Interviewer: This site mixes exposed leucines and a tryptophan with charged side chains, mostly on helices. How does a nanobody cover the greasy parts without burying polar groups that have no partner? The target is a co-chaperone DjlA N-terminal domain-containing protein from Methyloceanibacter.

Target sequence: MKASKEEVAGSMGTDADWVLKAMVAVAASDGHLDSREVGLIQQVYEDRTGRKLTADEVARAVDANARGDVLAQFGAASKTLDMETKEEMVRAAYLVLLADDRIAGEERKKLKDISGALQIPEIHFGAILEDLALWLAKIKG

Starting nanobody: QLQLVESGGGLVQAGGSMRLSCAASRNLLLYLVGWHRQAPGKQRELVAKIFLNFINYADSVKGRFTISRDNTKNTVYLQMNSLKVEDTAVYYCAAPKFYSGREYWGQGTQVTVSS

Structure prediction before any mutation:
Amino acid sequence: MKASKEEVAGSMGTDADWVLKAMVAVAASDGHLDSREVGLIQQVYEDRTGRKLTADEVARAVDANARGDVLAQFGAASKTLDMETKEEMVRAAYLVLLADDRIAGEERKKLKDISGALQIPEIHFGAILEDLALWLAKIKG
Amino acid sequence: QLQLVESGGGLVQAGGSMRLSCAASRNLLLYLVGWHRQAPGKQRELVAKIFLNFINYADSVKGRFTISRDNTKNTVYLQMNSLKVEDTAVYYCAAPKFYSGREYWGQGTQVTVSS
């Protein structure tokens, strides 16, 4: 069926499938997701698509991430993805890191590496991070 | 489109407790959900807010009020303990969405604390 993460490495999925890949890339660094992360990933996907993402689909995405070079996949896709989708990938990945209380040096580096692979200009990535920092300030203030 | 309905308000004696509910038409996980209140003659003020695992309270209610979320019921609660007369207000829930400028508000529920 479509939306399978193991269907074809390097195939052009939907924009939402790329957003899913970005979230999994930052959340599943040890090959596992907790139920909070699965639930958040499912909700972000459903919010964008109107389609419910099953826990099995998330698990397959985690497995595919562990087997492949996700940054190389982002690099290959960067030529066909529009900037709006690239921004959503970065924002969704950030949201997952924020929910797990893991925005530390290592996790920030993952976000920068994703942005670099997507060929987002450094100034534009900085603007995305500033917007996210303003949202975080709203949460905390 | 998100719809929010507050409930649980009413009359309570000072020192008492009350729980407010903000029931939503859809899951609130991606929303910064806040309780606000407006006392007669005063500006509306934020009381408590929750987004993901982040929770924040106004200084005037810290230690007395607790915000929580039940995603299976699409509901955010405000537990109010040790109520004071100055807590008397109309309480509103509001839910701006993550990276959106859109805010959704309920109609409000009256809380009256008598001495």
């Amino acid at each position: 069926m479509k939306a399978s993460k193991e269907e074809v490495a390097g195939s052009m999925g939907t924009d939402a499938d790329w957003v899913l890949k970005a979230m999994v890339a930052v959340a599943a660094s040890d090959g596992h997701l907790d139920s909070r992360e699965v639930g958040l990933i499912q909700q972000v996907y459903e919010d964008r698509t109107g389609r419910k993402l099953t826990a099995d689909e998330v698990a397959r995405a985690v497995d595919a991430n562990a087997r492949g070079d996700v940054l190389a996949q982002f690099g290959a896709a960067s030529k066909t993805l529009d900037m709006e989708t690239k921004e959503e990938m970065v924002r969704a990945a950030y949201l997952v890191l924020l929910a797990d209380d893991r925005i530390a040096g290592e996790e920030r580096k993952k976000l920068k590496d994703i942005s670099g692979a997507l060929q987002i200009p450094e100034i534009h990535f900085g603007a995305i991070l500033e917007d996210l920092a303003l949202w975080l300030a709203k949460i905390k203030g | 489109q998100l719809q929010l309905v507050e409930s649980g308000g009413g009359l309570v004696q000072a020192g008492g407790s009350m729980r407010l509910s903000c029931a939503a038409s859809r899951n609130l996980l991606l929303y910064l959900v806040g309780w606000h209140r407006q006392a007669p003659g005063k500006q509306r003020e934020l009381v408590a807010k929750i987004f993901l695992n982040f929770i924040n309270y106004a200084d005037s209610v810290k230690g007395r009020f607790t915000i929580s979320r039940d995603n299976t019921k699409n509901t955010v609660y405000l537990q109010m303990n040790s109520l004071k007369v100055e807590d008397t207000a109309v309480y509103y829930c509001a839910a701006p969405k993550f990276y959106s400028g859109r805010e959704y508000w309920g109609q409000g529920t009256q809380v009256t604390v008598s001495s």

Designer: The nanobody's CDR1 meets target L40, Q43, V44 and D47, while CDR2 and CDR3 surround target L95 and W135. Numbering is sequential along each chain. All structures and outcomes here are computed, not measured.

Interviewer: Does K97→P, in CDR3, make the nanobody bind better?

Designer: No, predicted binding is far worse. K97 forms a salt bridge with target D47, whereas the proline variant cannot be placed reliably. Proline may restrict the loop's shape, so the lost bridge need not be the cause.

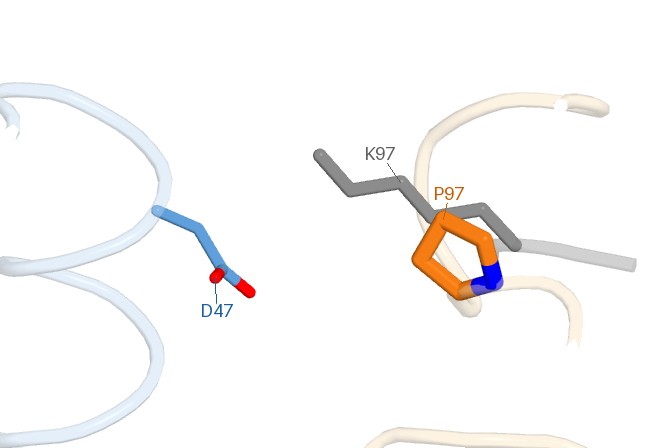
K97→P beside target D47, with the old side chain gray, the new one orange and the target blue. Only one of the repeated predictions is pictured each time, with dashes for its possible hydrogen bonds; only those that persist from model to model count as bonds in the text.

Interviewer: L30→N in CDR1: good idea or bad idea?

Designer: Bad idea; modelled binding drops sharply. Leucine rests against target Q43, V44 and D47, and with asparagine no convincing complex emerges. A polar amide probably replaces that hydrocarbon packing poorly.

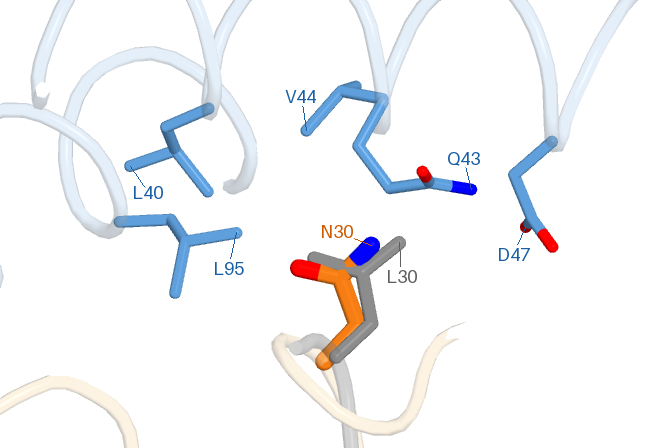
L30→N laid onto the earlier pose, with target Q43, V44 and D47.

Interviewer: True or false: N53→P in CDR2 boosts affinity.

Designer: False; expected affinity falls steeply. N53 only grazes target L98, A99 and D101, yet proline leaves the binding arrangement uncertain. With so little contact to lose, backbone strain is a plausible cause.

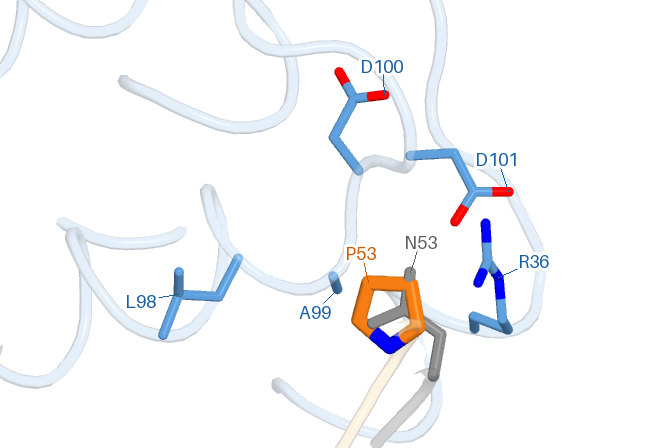
N53→P near target L98, A99 and D101.

Interviewer: Does L29→F in CDR1 improve binding?

Designer: No, it is predicted to bind much worse. Leucine sits against target L40 and Q43, while the phenylalanine variant has no dependable placement. The ring may be too bulky there.

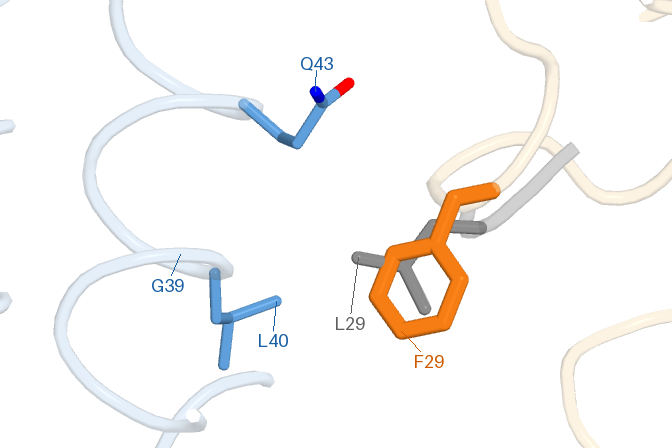
L29→F near target G39, L40 and Q43.

Interviewer: Is N53→Q a good idea or a bad one?

Designer: A good one: predicted affinity rises, and this variant becomes the current lead. Where asparagine hardly reaches, glutamine hydrogen-bonds to target D101 and the backbone of L98 and A99, and leans on A99. Its extra methylene probably brings the amide within range. Nanobody Y99 also gains contact with target L132.

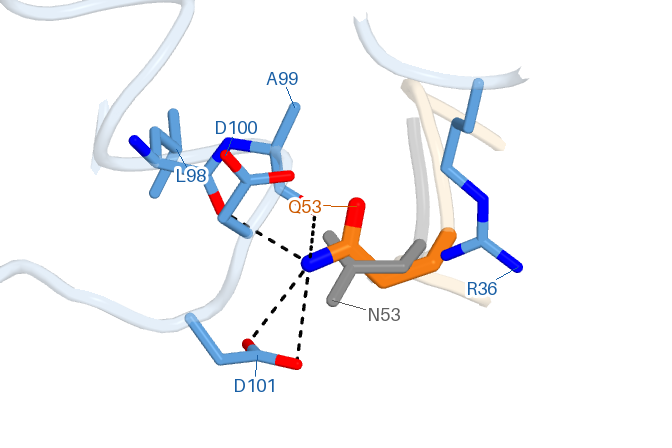
N53→Q near target L98, A99 and D101.

Interviewer: True or false: L52→V, next door, strengthens binding.

Designer: False; computed binding is far weaker. Leucine covers target L98 and A99 in the current lead, but valine meets L95 and the nanobody sits differently. The shorter, beta-branched side chain may be unable to support the earlier arrangement.

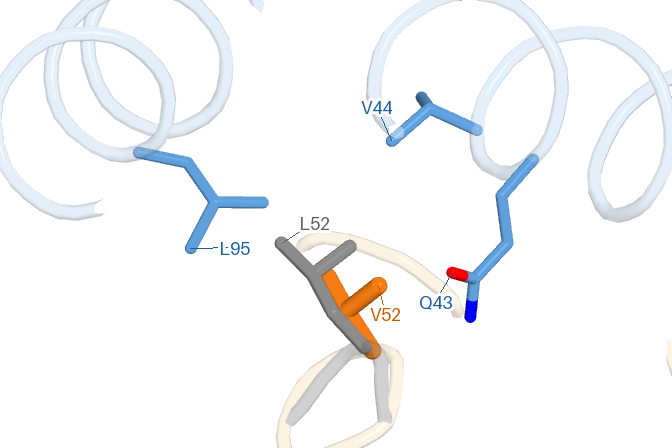
L52→V with the old binder laid onto the new pose, near target Q43, V44 and L95.

Interviewer: Does K97→L help?

Designer: No, predicted binding falls a long way. The salt bridge to target D47 goes, leucine merely brushes target W135, and nanobody Y99 leaves target L132. A greasy side chain with little to bury against may be costly.

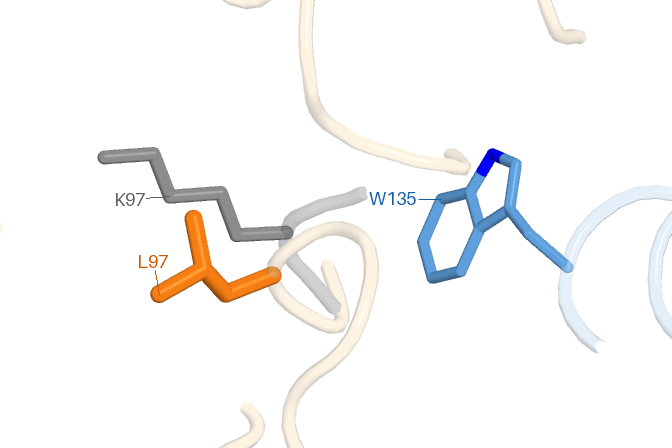
K97→L with the old binder laid onto the new pose, near target W135.

Interviewer: L29→Y: good or bad for binding?

Designer: Bad, with a large predicted loss. Tyrosine keeps leucine's contact with target L40 but loses Q43. Both aromatic replacements fare poorly, suggesting that this spot suits a smaller aliphatic shape.

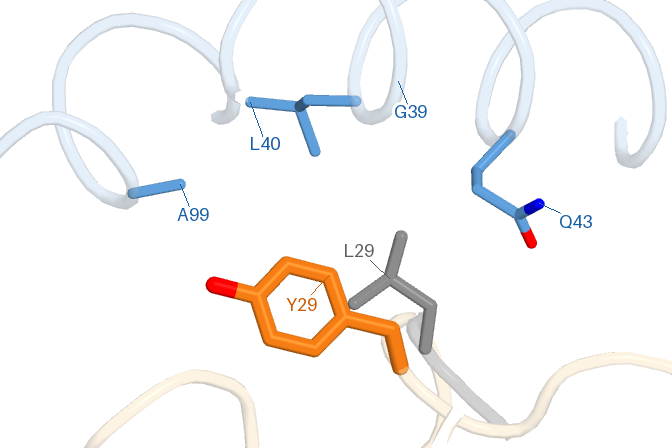
L29→Y near target G39, L40 and Q43.

Interviewer: True or false: F98→Y in CDR3 raises affinity.

Designer: False; modelled affinity plunges. Phenylalanine nestles among target L95, L132 and W135, and tyrosine yields no trustworthy arrangement. Its hydroxyl may lack room or a partner in those hydrophobic surroundings.

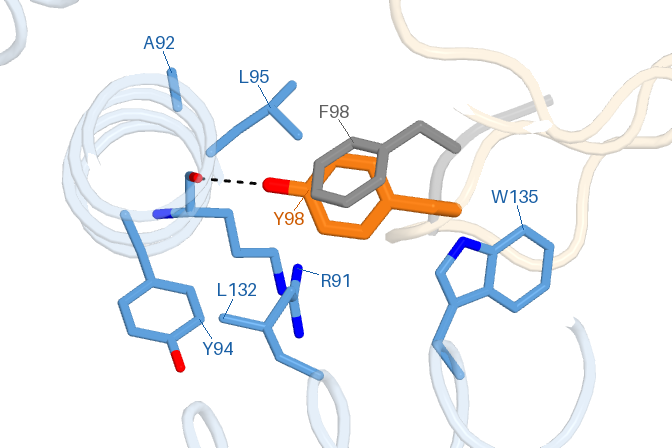
F98→Y among target L95, L132 and W135.

Interviewer: Does K97→D make it bind better?

Designer: Yes, predicted binding goes up, and the mutation joins Q53 in the current lead. The contacts don't explain why. The bridge to target D47 disappears, aspartate only skims target W135, nanobody L30 loses target Q43, and nanobody Y99 loses target D131 and L132. Since lysine and aspartate both outdo leucine and proline, this position may need a water-friendly side chain more than a salt bridge.

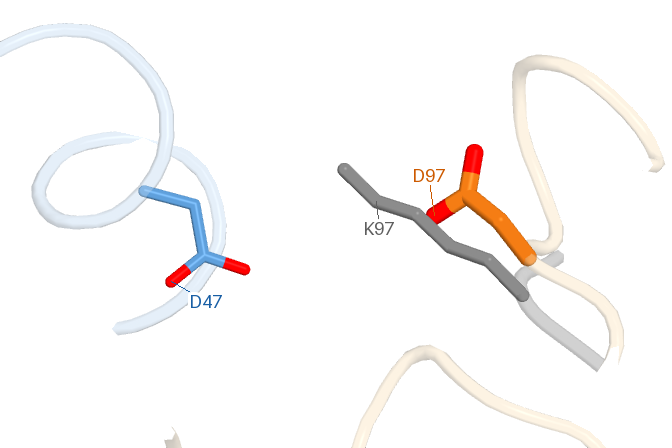
K97→D beside target D47.

Interviewer: L30→V: good idea or bad?

Designer: Bad; expected binding drops. Leucine presses against target V44, whereas valine makes only glancing contact with target D47 and L95. It seems too short to fill the space.

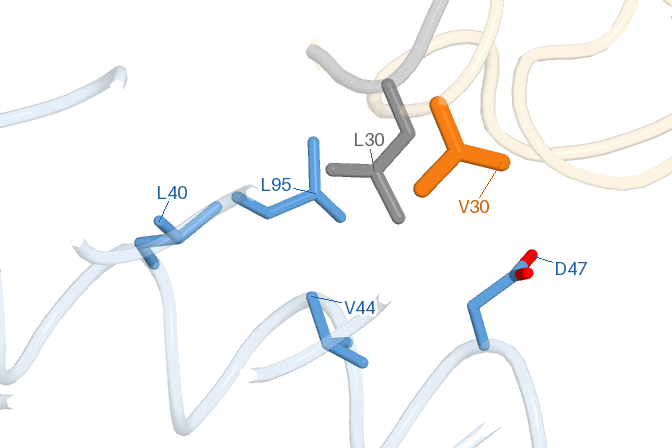
L30→V near target V44, D47 and L95.

Interviewer: True or false: F54→Y in CDR2 boosts affinity.

Designer: False; predicted affinity stays about level, so F54 remains. Either ring lies against target L98, I139 and K140, and tyrosine adds hydrogen bonds to target D101 and the L98 backbone. Those may only repay the cost of taking the hydroxyl out of water.

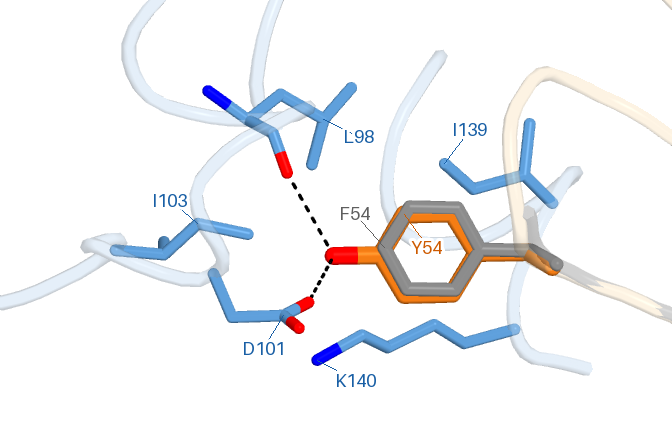
F54→Y near target L98, D101, I139 and K140.

Interviewer: Does L30→F tighten binding?

Designer: No, computed binding is far worse. Leucine's contact with target V44 expands to include L40, Q43, D47 and L95, but nanobody N27 loses its packing against target Q43. The ring may crowd CDR1 even as it touches more of the target.

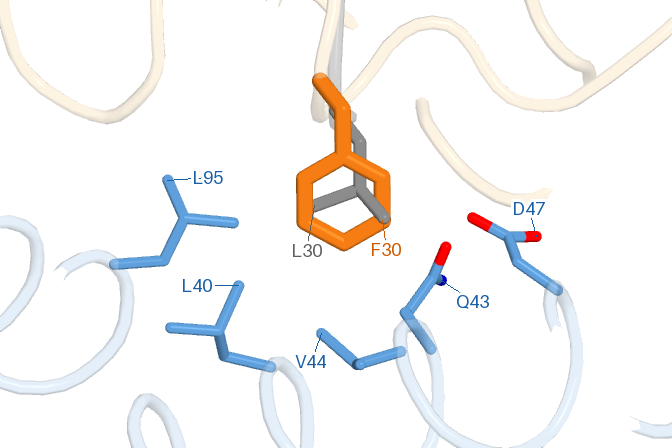
L30→F among target L40, Q43, V44, D47 and L95.

Interviewer: P96→I in CDR3: good idea or bad idea?

Designer: Good idea; predicted affinity rises, and the current lead takes it on. Both residues contact target W135. Elsewhere, nanobody L30 regains target Q43 while nanobody L52 loses target L98. Isoleucine may fit the tryptophan better or let the loop relax, though the contacts don't settle which.

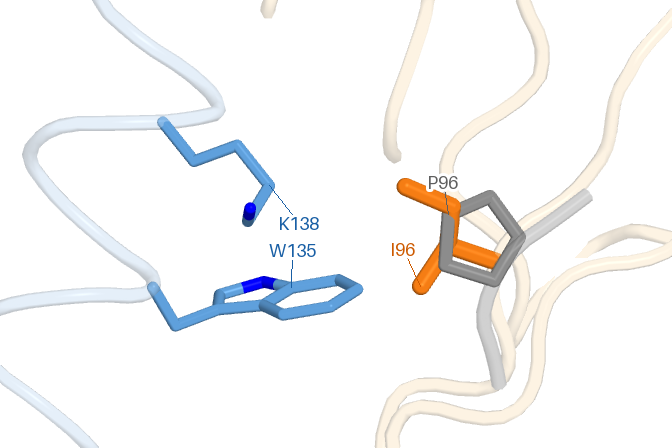
P96→I near target W135 and K138.

Interviewer: True or false: Q53→M improves affinity.

Designer: False; modelled affinity goes down. Methionine lies against target L98 and A99 but gives up glutamine's hydrogen bond to the L98 backbone. Nanobody N27 and L30 also lose hold of target Q43. The amide appears to matter as well as the reach.

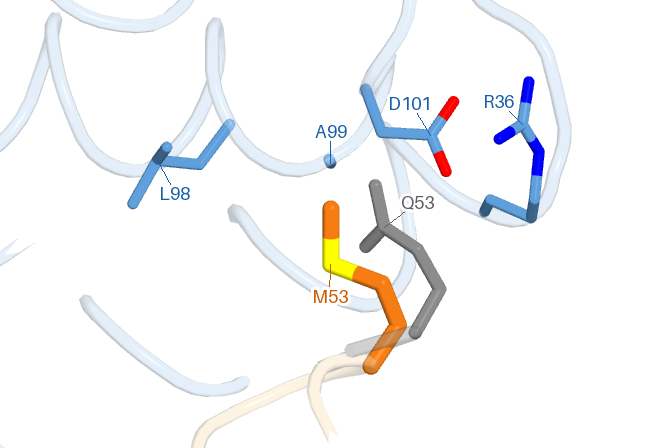
Q53→M near target L98, A99 and D101.

Interviewer: Does F51→Y in CDR2 give better binding?

Designer: No, predicted binding stays about the same, and F51 is kept. Tyrosine preserves the contacts with target L95, W135 and I139 and adds L98, which nanobody L52 also regains. The shared ring probably does the work.

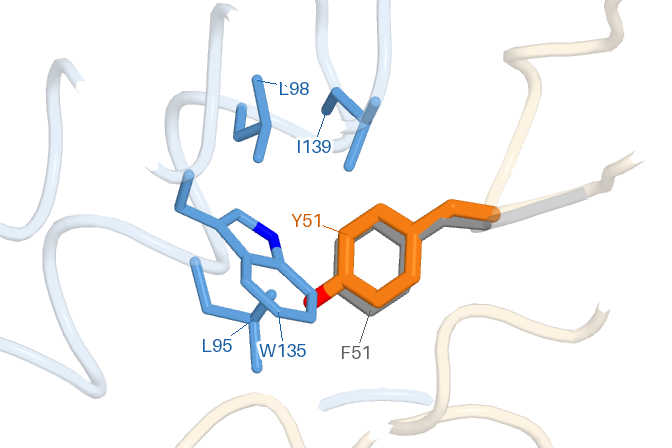
F51→Y among target L95, L98, W135 and I139.

Interviewer: Which variant comes out best overall?

Designer: N53→Q + P96→I + K97→D, which is predicted to bind far better than the start, with a confidently modelled interface.

Its sequence: QLQLVESGGGLVQAGGSMRLSCAASRNLLLYLVGWHRQAPGKQRELVAKIFLQFINYADSVKGRFTISRDNTKNTVYLQMNSLKVEDTAVYYCAAIDFYSGREYWGQGTQVTVSS

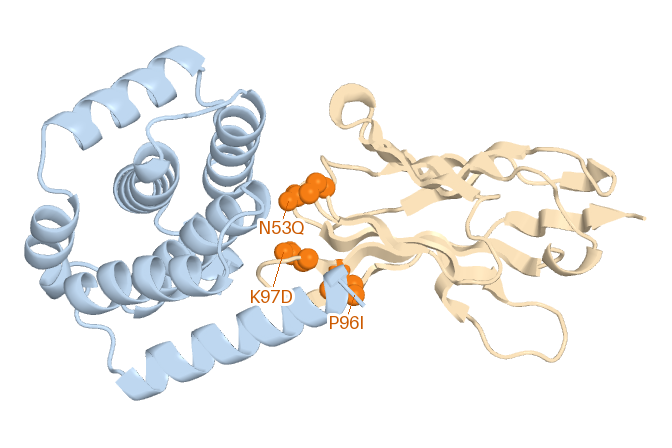
The whole final complex, with the target pale blue, the nanobody pale orange and the side chains of N53→Q + P96→I + K97→D as orange spheres.

Interviewer: So what does this target want from a binder?

Designer: The predictions favor closely fitted hydrophobic side chains, supported by hydrogen bonds to the target's backbone. Nanobody L32, F51, F54, I96 and F98 cover the patch formed by target L95, L98, L132, W135 and I139. Leucine is the preferred size among those tried at nanobody positions 29, 30 and 52. Position 53 favors glutamine's long amide, which reaches the backbone of target L98, while nanobody K49 and N56 bond to the backbone of target K138 and K140. Position 97 does best with aspartate, even without a salt bridge.

They argue against proline at nanobody positions 53 or 97, methionine at 53, leucine at 97, rings at 29 or 30, valine at 30 or 52, asparagine at 30 and tyrosine at 98. Tyrosine is tolerated at 51 or 54, but its extra contacts bring no predicted gain.